Scientist: What is the target, and where is the site?

Colleague: It is a bacterial YdhG-like domain-containing protein, possibly just one domain of it. The site spans several strands, neighbouring loops and part of a helix.

Scientist: The target sequence is MPDLDPVFERLAAMLREHAEGLVATRDDADQLYLETSQDPAEFFGAVMRKKAQVAYHLMPVYRDPGLLADLGPALRKRMQGKSCFNFTRVDDDLFAELAVLTARCRAAQDAQPAGR

The starting binder, a nanobody, is QVQLVESGGGLVQPGGSLRLSCAASGFWRRTRYFYAMGWFRQAPGQGLEAVAAISWEEDTTYYADSVKGRFTISRDNSKNTLYLQMNSLRAEDTAVYYCAAGFGGLDDLIFDADYWGQGTLVTVSS

Folding the sequences together gives this model.
Amino acid sequence: MPDLDPVFERLAAMLREHAEGLVATRDDADQLYLETSQDPAEFFGAVMRKKAQVAYHLMPVYRDPGLLADLGPALRKRMQGKSCFNFTRVDDDLFAELAVLTARCRAAQDAQPAGR
Amino acid sequence: QVQLVESGGGLVQPGGSLRLSCAASGFWRRTRYFYAMGWFRQAPGQGLEAVAAISWEEDTTYYADSVKGRFTISRDNSKNTLYLQMNSLRAEDTAVYYCAAGFGGLDDLIFDADYWGQGTLVTVSS
Repeated sequence: MPDLDPVFERLAAMLREHAEGLVATRDDADQLYLETSQDPAEFFGAVMRKKAQVAYHLMPVYRDPGLLADLGPALRKRMQGKSCFNFTRVDDDLFAELAVLTARCRAAQDAQPAGR
Repeated sequence: QVQLVESGGGLVQPGGSLRLSCAASGFWRRTRYFYAMGWFRQAPGQGLEAVAAISWEEDTTYYADSVKGRFTISRDNSKNTLYLQMNSLRAEDTAVYYCAAGFGGLDDLIFDADYWGQGTLVTVSS
């Protein structure tokens, strides 16, 4: 079985770089979940440690697929569905690209008017 | 913490109907707009099959080809409850049915879920 601990730790740290101004409503060894402080809150992103992989969710991509326009084919192949990226091992090049995407997602979230 | 509890399973004759319910708790009420929910099933000796899924907005649904026209998924977001109306049941519908929920939309959920219920057995037999 691959060791998912470093995968989760790296992806959680990546998402947590954008936690300022957001609310972490779940934060433990198996998940990190960030949402806005609005009412109703809007989901921003999550990292989920699963049995065989770590899932990285970015809701801004689900709402605006245009955020993926410049995504490289290797990272695009790690997507499942419309907003989830799955990993079984650390990949520094893909994680660097994913970090750029995460920052774009945060900027898009911050640019939106409150609510919806 | 998130919990999903199914009910409504049982023994039914071919051609009959059942309605499954799934009571959800532990979701943040203020983030309800972003959870898709669905039903999976597992027949004896088989893997999990996505049966039906529904978006939070209730405007988008998924059905497996084997159940289209016979099963109807719905949700009541005010009660955090998911339903599956199963009509015209067949022996091959016999399975343990699991309620599931996941971050994002139904297009993410049908591949894998973040939260699972314990399951409820449906047996279709004469």

How should I read the comparisons?

Colleague: Every structure, gain, loss and neutral effect is computed rather than measured. Each trial makes replacements in the incumbent, the best binder so far, and is compared with it. Numbering is sequential along each chain, with no antibody scheme.

Scientist: Trial 1 combines p.Gly26Trp in the CDR1 loop with p.Phe103Tyr, p.Leu106Tyr and p.Asp114Gln in CDR3. What do the original residues touch?

Colleague: Gly26's backbone hydrogen-bonds to target Arg26, and Phe103 rests against target Tyr33, Phe43, Ala46, Met48 and His57. Leu106 grazes target Tyr62, while Asp114 contacts target Met48 and salt-bridges to Lys50. The combination is predicted to be very damaging and is dropped. No reliable pose emerges, and no single replacement can be blamed.

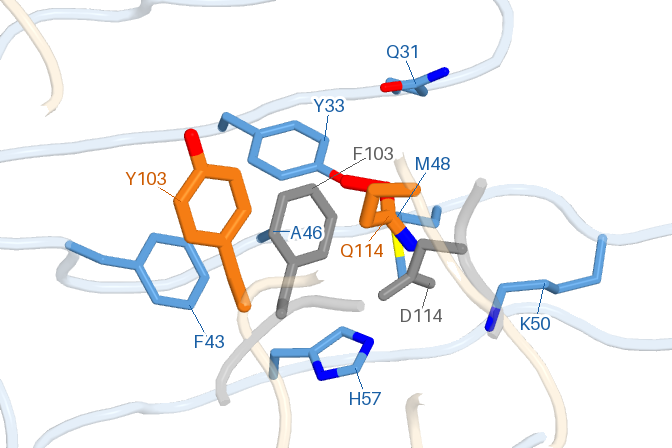
Replacements p.Phe103Tyr and p.Asp114Gln, old side chains gray and new orange, appear with target Tyr33, Met48 and Lys50 in blue. These views use one predicted model apiece and draw its polar contacts as dashes; the text counts only contacts that most of the models share.

Scientist: What about p.Gly26Asp, p.Trp28Gln, p.Phe34Ser and p.Asp108Tyr?

Colleague: Gly26 bonds to target Arg26, while Trp28 and Phe34 in CDR1 lack steady contacts. CDR3's Asp108 hydrogen-bonds to target Lys82 and Ser83. The set is predicted to be tolerated, without gain, so the incumbent stays. Asp26 keeps the backbone bond, Gln28 reaches target Thr25 and Arg26, and Tyr108 meets target Lys50, His57, Gln80 and Cys84. These gains may offset losses, including binder Asp107's salt bridge to target Lys82.

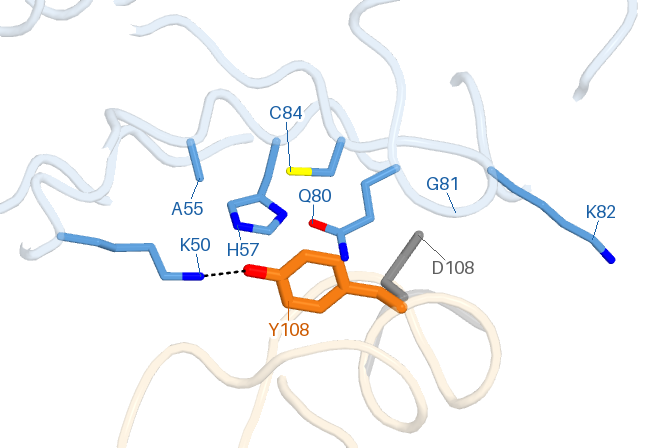
Replacement p.Asp108Tyr is shown with target Lys50, His57, Gln80 and Cys84.

Scientist: And p.Tyr35Trp alone?

Colleague: This CDR1 tyrosine has no steady partner. The replacement is expected to enhance affinity and is carried forward. Trp35 lies against target Tyr33, perhaps because its larger ring reaches farther. Binder Arg32 also gains a backbone bond to target Ala41 and a salt bridge to Glu42.

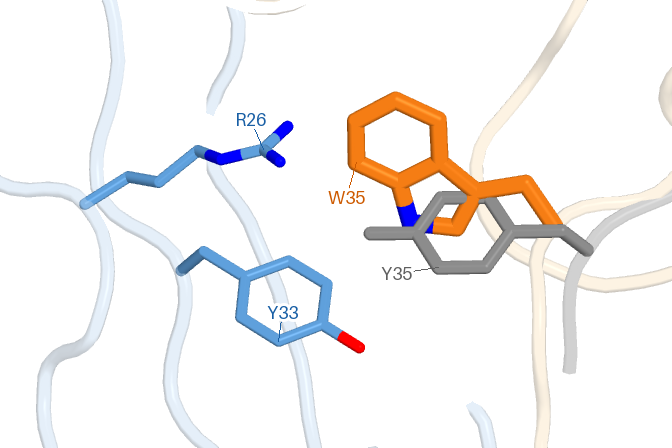
Target Arg26 and Tyr33 accompany p.Tyr35Trp.

Scientist: Trial 4 is p.Tyr33Ala, at the binder's own Tyr33.

Colleague: That CDR1 ring leans on target Glu42. Its removal is predicted to be harmless but no better, so it is not kept. Ala33 only brushes target Tyr33, and hydrogen bonds to target Glu35 and Ala41 disappear. The ring seems dispensable.

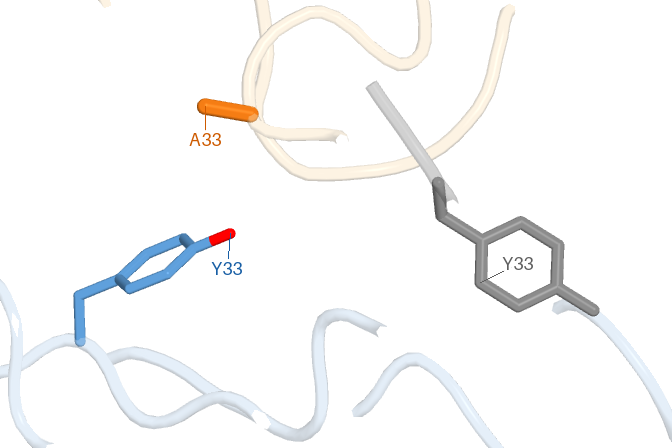
Replacement p.Tyr33Ala appears with target Tyr33, the old binder overlaid on the new pose.

Scientist: How does p.Tyr33Gly compare?

Colleague: It removes the same ring from target Glu42, and is predicted to be advantageous, giving a new incumbent. Gly33 hardly contacts the target, but binder Thr31 now nestles against target Glu35, Ala41 and Glu42. Since alanine brings no gain, glycine's backbone freedom may be what lets the loop settle.

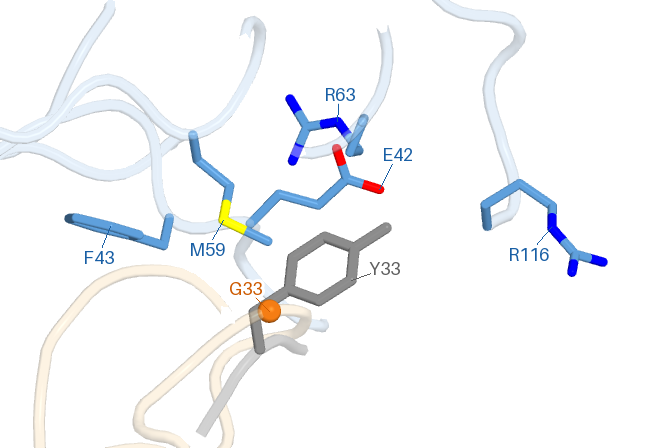
Replacement p.Tyr33Gly is drawn with target Glu42, Phe43 and Met59.

Scientist: Trial 6 brings p.Thr31Ser, p.Phe34Val, p.Gly104Thr and p.Asp107Thr.

Colleague: Thr31 has those new contacts, Phe34 now touches target Tyr33, and Gly104 skims target Phe43, Met59 and Ser83. Asp107 contacts target Tyr62 and pairs with Lys82. The predicted effect is strongly negative, with no dependable pose, and the incumbent stays. Losing Thr31's methyl group or crowding position 104 could contribute, but neither is isolated.

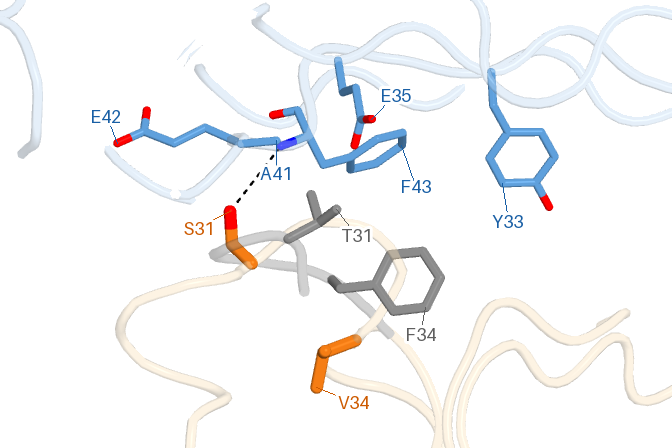
Replacements p.Thr31Ser and p.Phe34Val appear with target Tyr33, Glu35 and Phe43.

Scientist: What does p.Phe103Trp do?

Colleague: Phe103 sits on the largely nonpolar patch of target Tyr33, Phe43, Ala46 and His57. Tryptophan is predicted to diminish binding sharply and is discarded. It reaches target Met48 but leaves Ala46 and His57, and binder Thr31 loses its recent packing. The bigger ring probably fits poorly enough to disturb CDR1.

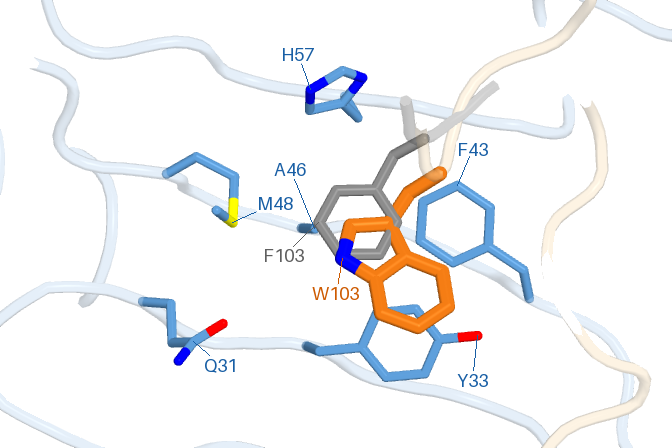
Target Tyr33, Ala46, Met48 and His57 frame p.Phe103Trp.

Scientist: And p.Asp107Trp?

Colleague: Asp107 in CDR3 has a backbone bond to target Tyr62 and a salt bridge to Lys82. The replacement is predicted to be very harmful here, so the incumbent stands. There is no trustworthy pose to explain why, and trial 2 loses that bridge without a net penalty.

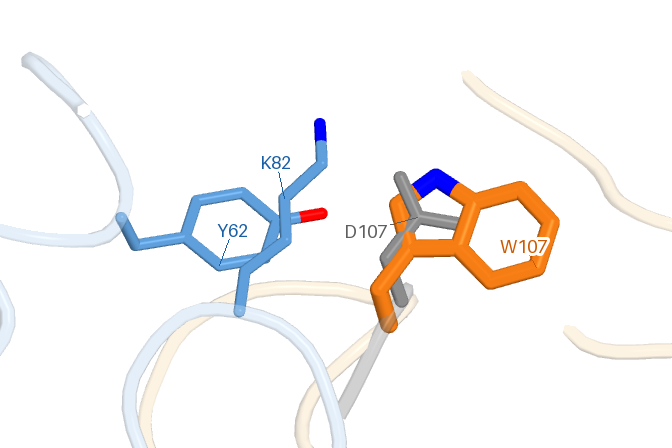
Replacement p.Asp107Trp is overlaid on the earlier pose beside target Tyr62 and Lys82.

Scientist: Trial 9 has p.Gly26Phe, p.Arg32Tyr, p.Asp108Glu and p.Asp112Pro.

Colleague: Gly26 bonds to target Arg26, and Asp108 to target Lys82 and Ser83. Arg32 and Asp112 form salt bridges with target Glu42 and Lys50, respectively. The set is expected to reduce affinity greatly and is dropped. The binder has no clear placement, possibly because those charge pairs are removed, though the individual effects are unknown.

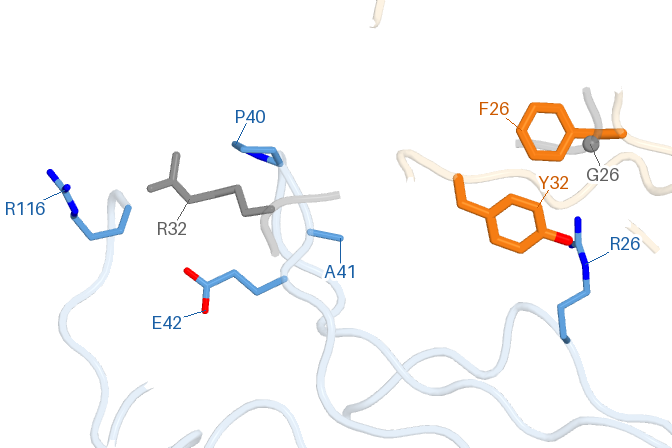
Replacements p.Arg32Tyr and p.Gly26Phe are overlaid on the earlier pose near target Arg26, Pro40 and Glu42.

Scientist: What about p.Phe34Gly, p.Thr60Ser, p.Asp107Trp and p.Phe111Tyr?

Colleague: Phe34 touches target Tyr33, Asp107 target Tyr62 and Lys82, and Phe111 target Gln80 and Gly81. Thr60 in CDR2 has no stable contact. Together the replacements are predicted to boost binding, and all are kept. Trp107 and Tyr111 retain their predecessors' partners, minus the salt bridge, and binder Phe103 gains target Arg26. Since p.Asp107Trp alone fares so badly, its effect evidently depends on its companions. Flexibility at Gly34 might help, but the contacts don't settle it.

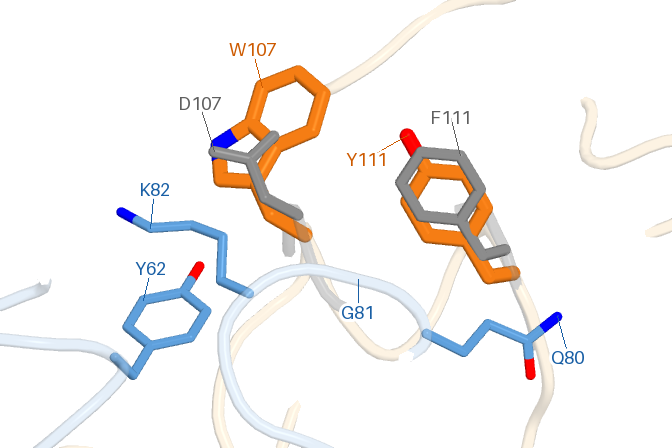
Replacements p.Asp107Trp and p.Phe111Tyr appear with target Tyr62, Gln80, Gly81 and Lys82.

Scientist: Trial 11 pairs p.Trp35Tyr with p.Asp114His.

Colleague: By now Trp35 has no steady contact, while Asp114 engages target Met48, Lys50 and His57. The pair is predicted to be helpful and gives the next incumbent. Tyr35 hydrogen-bonds to target Arg26 and rests against it and Tyr33. His114 packs against all of aspartate's partners, hydrogen-bonding to Lys50 and His57. Binder Arg30 also gains a salt bridge to target Asp39. Rings that both pack and hydrogen-bond may suit this mixed surface, though neither replacement earns separate credit.

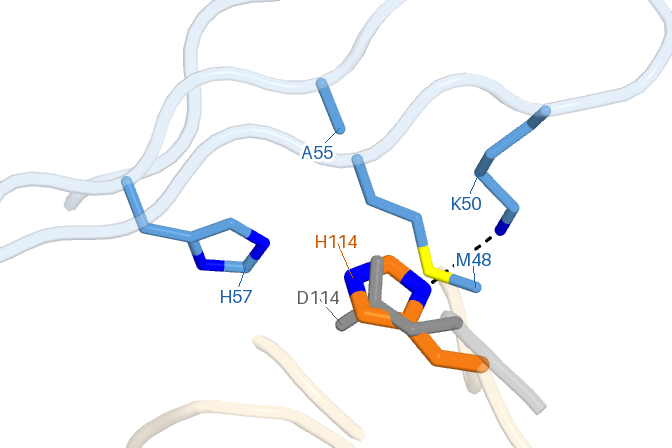
Replacement p.Asp114His is shown with target Met48, Lys50 and His57.

Scientist: And p.Gly105Trp, p.Trp107Glu, p.Asp108Gln and p.Tyr115Asp, all in CDR3?

Colleague: Gly105 grazes target Tyr62, Trp107 lies against it and Lys82, Asp108 bonds to target Lys82 and Ser83, and Tyr115 to target Gln31. The predicted effect is heavily negative, so none is kept. Without a credible pose, the cause stays unresolved.

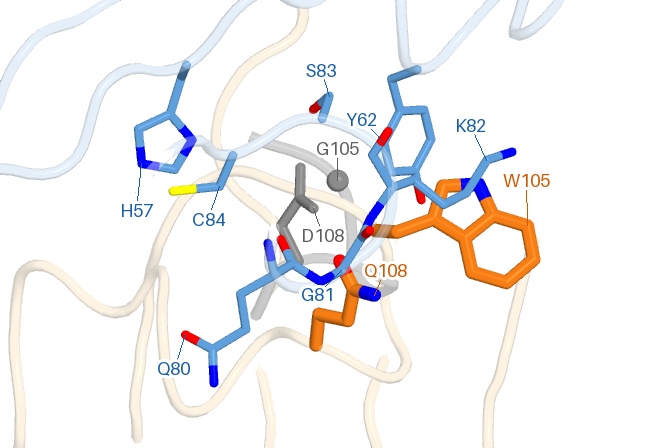
Replacements p.Asp108Gln and p.Gly105Trp are overlaid on the earlier pose near target Tyr62, Lys82 and Ser83.

Scientist: Trial 13 makes p.Arg30Ser, p.Phe103Trp, p.Leu106Asp and p.Asp108Met.

Colleague: Arg30 pairs with target Asp39, Phe103 covers the nonpolar patch, Leu106's backbone bonds to target Tyr62, and Asp108 holds target Lys82 and Serine 83's loop. This set is predicted to be severely damaging, yields no convincing pose and is dropped. Trial 7 makes Trp103 a suspect, though the others may contribute.

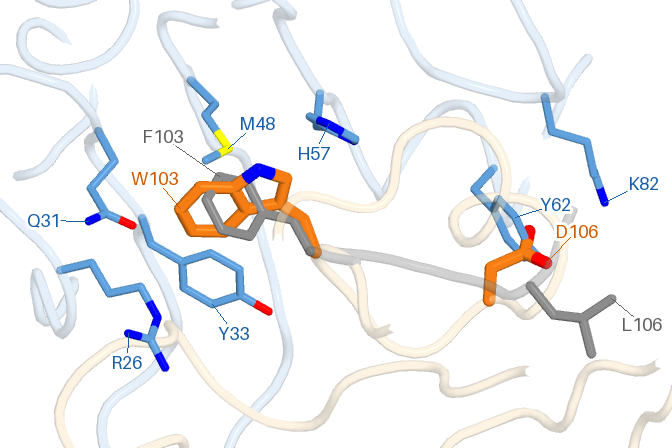
Replacements p.Phe103Trp and p.Leu106Asp are overlaid on the earlier pose near target Tyr33, Met48 and Tyr62.

Scientist: What happens with p.Tyr115Leu alone?

Colleague: Tyr115 hydrogen-bonds to target Gln31. Leucine is expected to reduce affinity steeply, so tyrosine stays. No reliable pose remains. Leucine has neither the hydroxyl nor the aromatic ring, and either loss could matter.

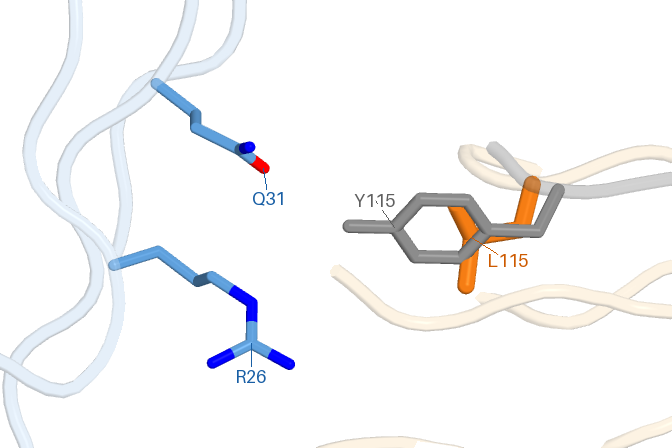
Target Arg26 and Gln31 accompany p.Tyr115Leu.

Scientist: And with p.Gly34Leu?

Colleague: Gly34 only brushes target Tyr33 and Phe43. The replacement is predicted to be highly harmful and is rejected, its placement uncertain. Earlier incumbents accommodate phenylalanine here, so size alone is a poor explanation. The present loop may have come to rely on glycine's flexibility.

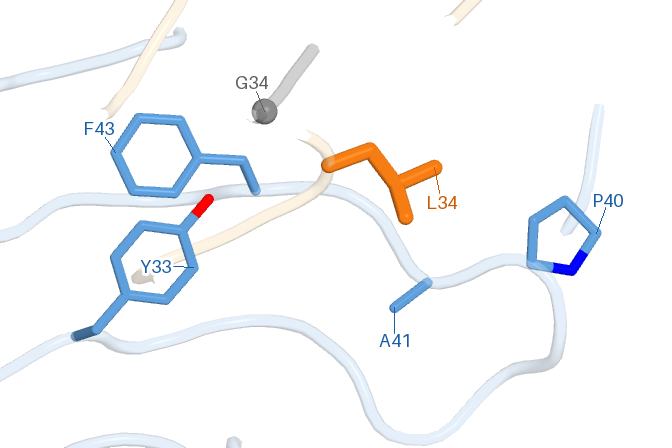
Replacement p.Gly34Leu is overlaid on the earlier pose beside target Tyr33 and Phe43.

Scientist: Trial 16 is p.Phe103Leu.

Colleague: Phe103 now contacts target Arg26, Gln31, Tyr33, Ala46, Met48 and His57. The predicted effect is about neutral, leaving the incumbent in place. Leu103 keeps target Tyr33, Met48 and His57, including a backbone bond to Tyr33. A moderately sized hydrophobic side chain apparently suffices.

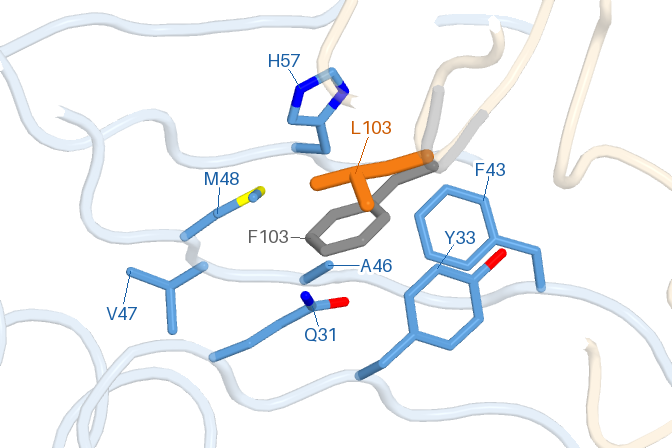
Replacement p.Phe103Leu is drawn with target Tyr33, Met48 and His57.

Scientist: What about p.Arg32His?

Colleague: Arg32 lies against target Pro40, salt-bridges to Glu42, and bonds backbone to backbone with Ala41 and Phe43. Histidine is predicted to diminish binding greatly, gives no dependable pose and is not kept. Shorter and mostly uncharged, it probably cannot replace arginine's pairing with the glutamate.

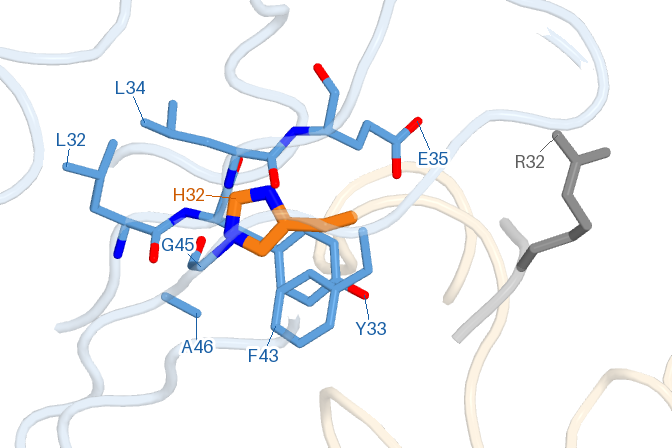
Replacement p.Arg32His is overlaid on the earlier pose with target Tyr33, Glu35 and Phe43.

Scientist: Which design comes out best overall?

Colleague: The incumbent from trial 11, predicted to bind far better than the start, with a confidently modelled interface. It carries p.Tyr33Gly, p.Phe34Gly, p.Thr60Ser, p.Asp107Trp, p.Phe111Tyr and p.Asp114His, with position 35 back to tyrosine.

Its sequence is QVQLVESGGGLVQPGGSLRLSCAASGFWRRTRGGYAMGWFRQAPGQGLEAVAAISWEEDSTYYADSVKGRFTISRDNSKNTLYLQMNSLRAEDTAVYYCAAGFGGLWDLIYDAHYWGQGTLVTVSS

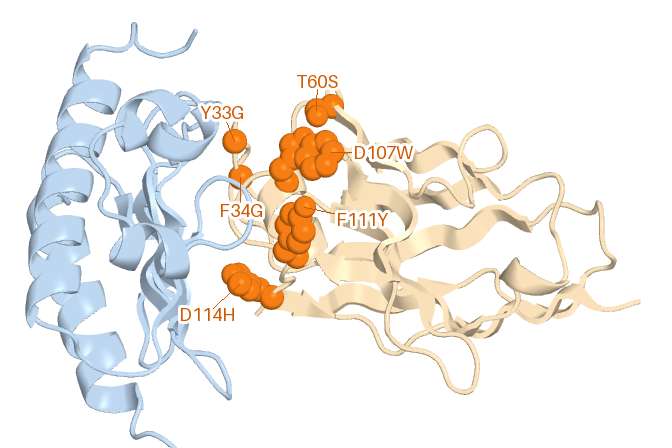
The whole complex shows the target in pale blue and the binder in pale orange, with side chains that differ from the start as orange spheres.

Scientist: So what does this target want from a binder?

Colleague: In CDR1, the predictions favor arginines at 29, 30 and 32 facing target Glu35, Asp39 and Glu42, with Thr31 packed alongside. Of these, only Arg32 is tested alone. They also favor glycines at binder positions 33 and 34, followed by an aromatic residue at 35.

In CDR3, they favor phenylalanine or leucine at 103 on the nonpolar patch, and Tyr115 bonding to target Gln31. The best design also places Trp107 against target Tyr62 and Lys82, Asp108 and Tyr111 on the target loop from Gln80 to Ser83, and Asp112 and His114 by target Lys50, though support for these comes from contacts and combined replacements.

The predictions argue against tryptophan at binder position 103, histidine at 32, and leucine at 34 or 115. Trp107 is favored only with its accompanying replacements, so it should not be transferred alone.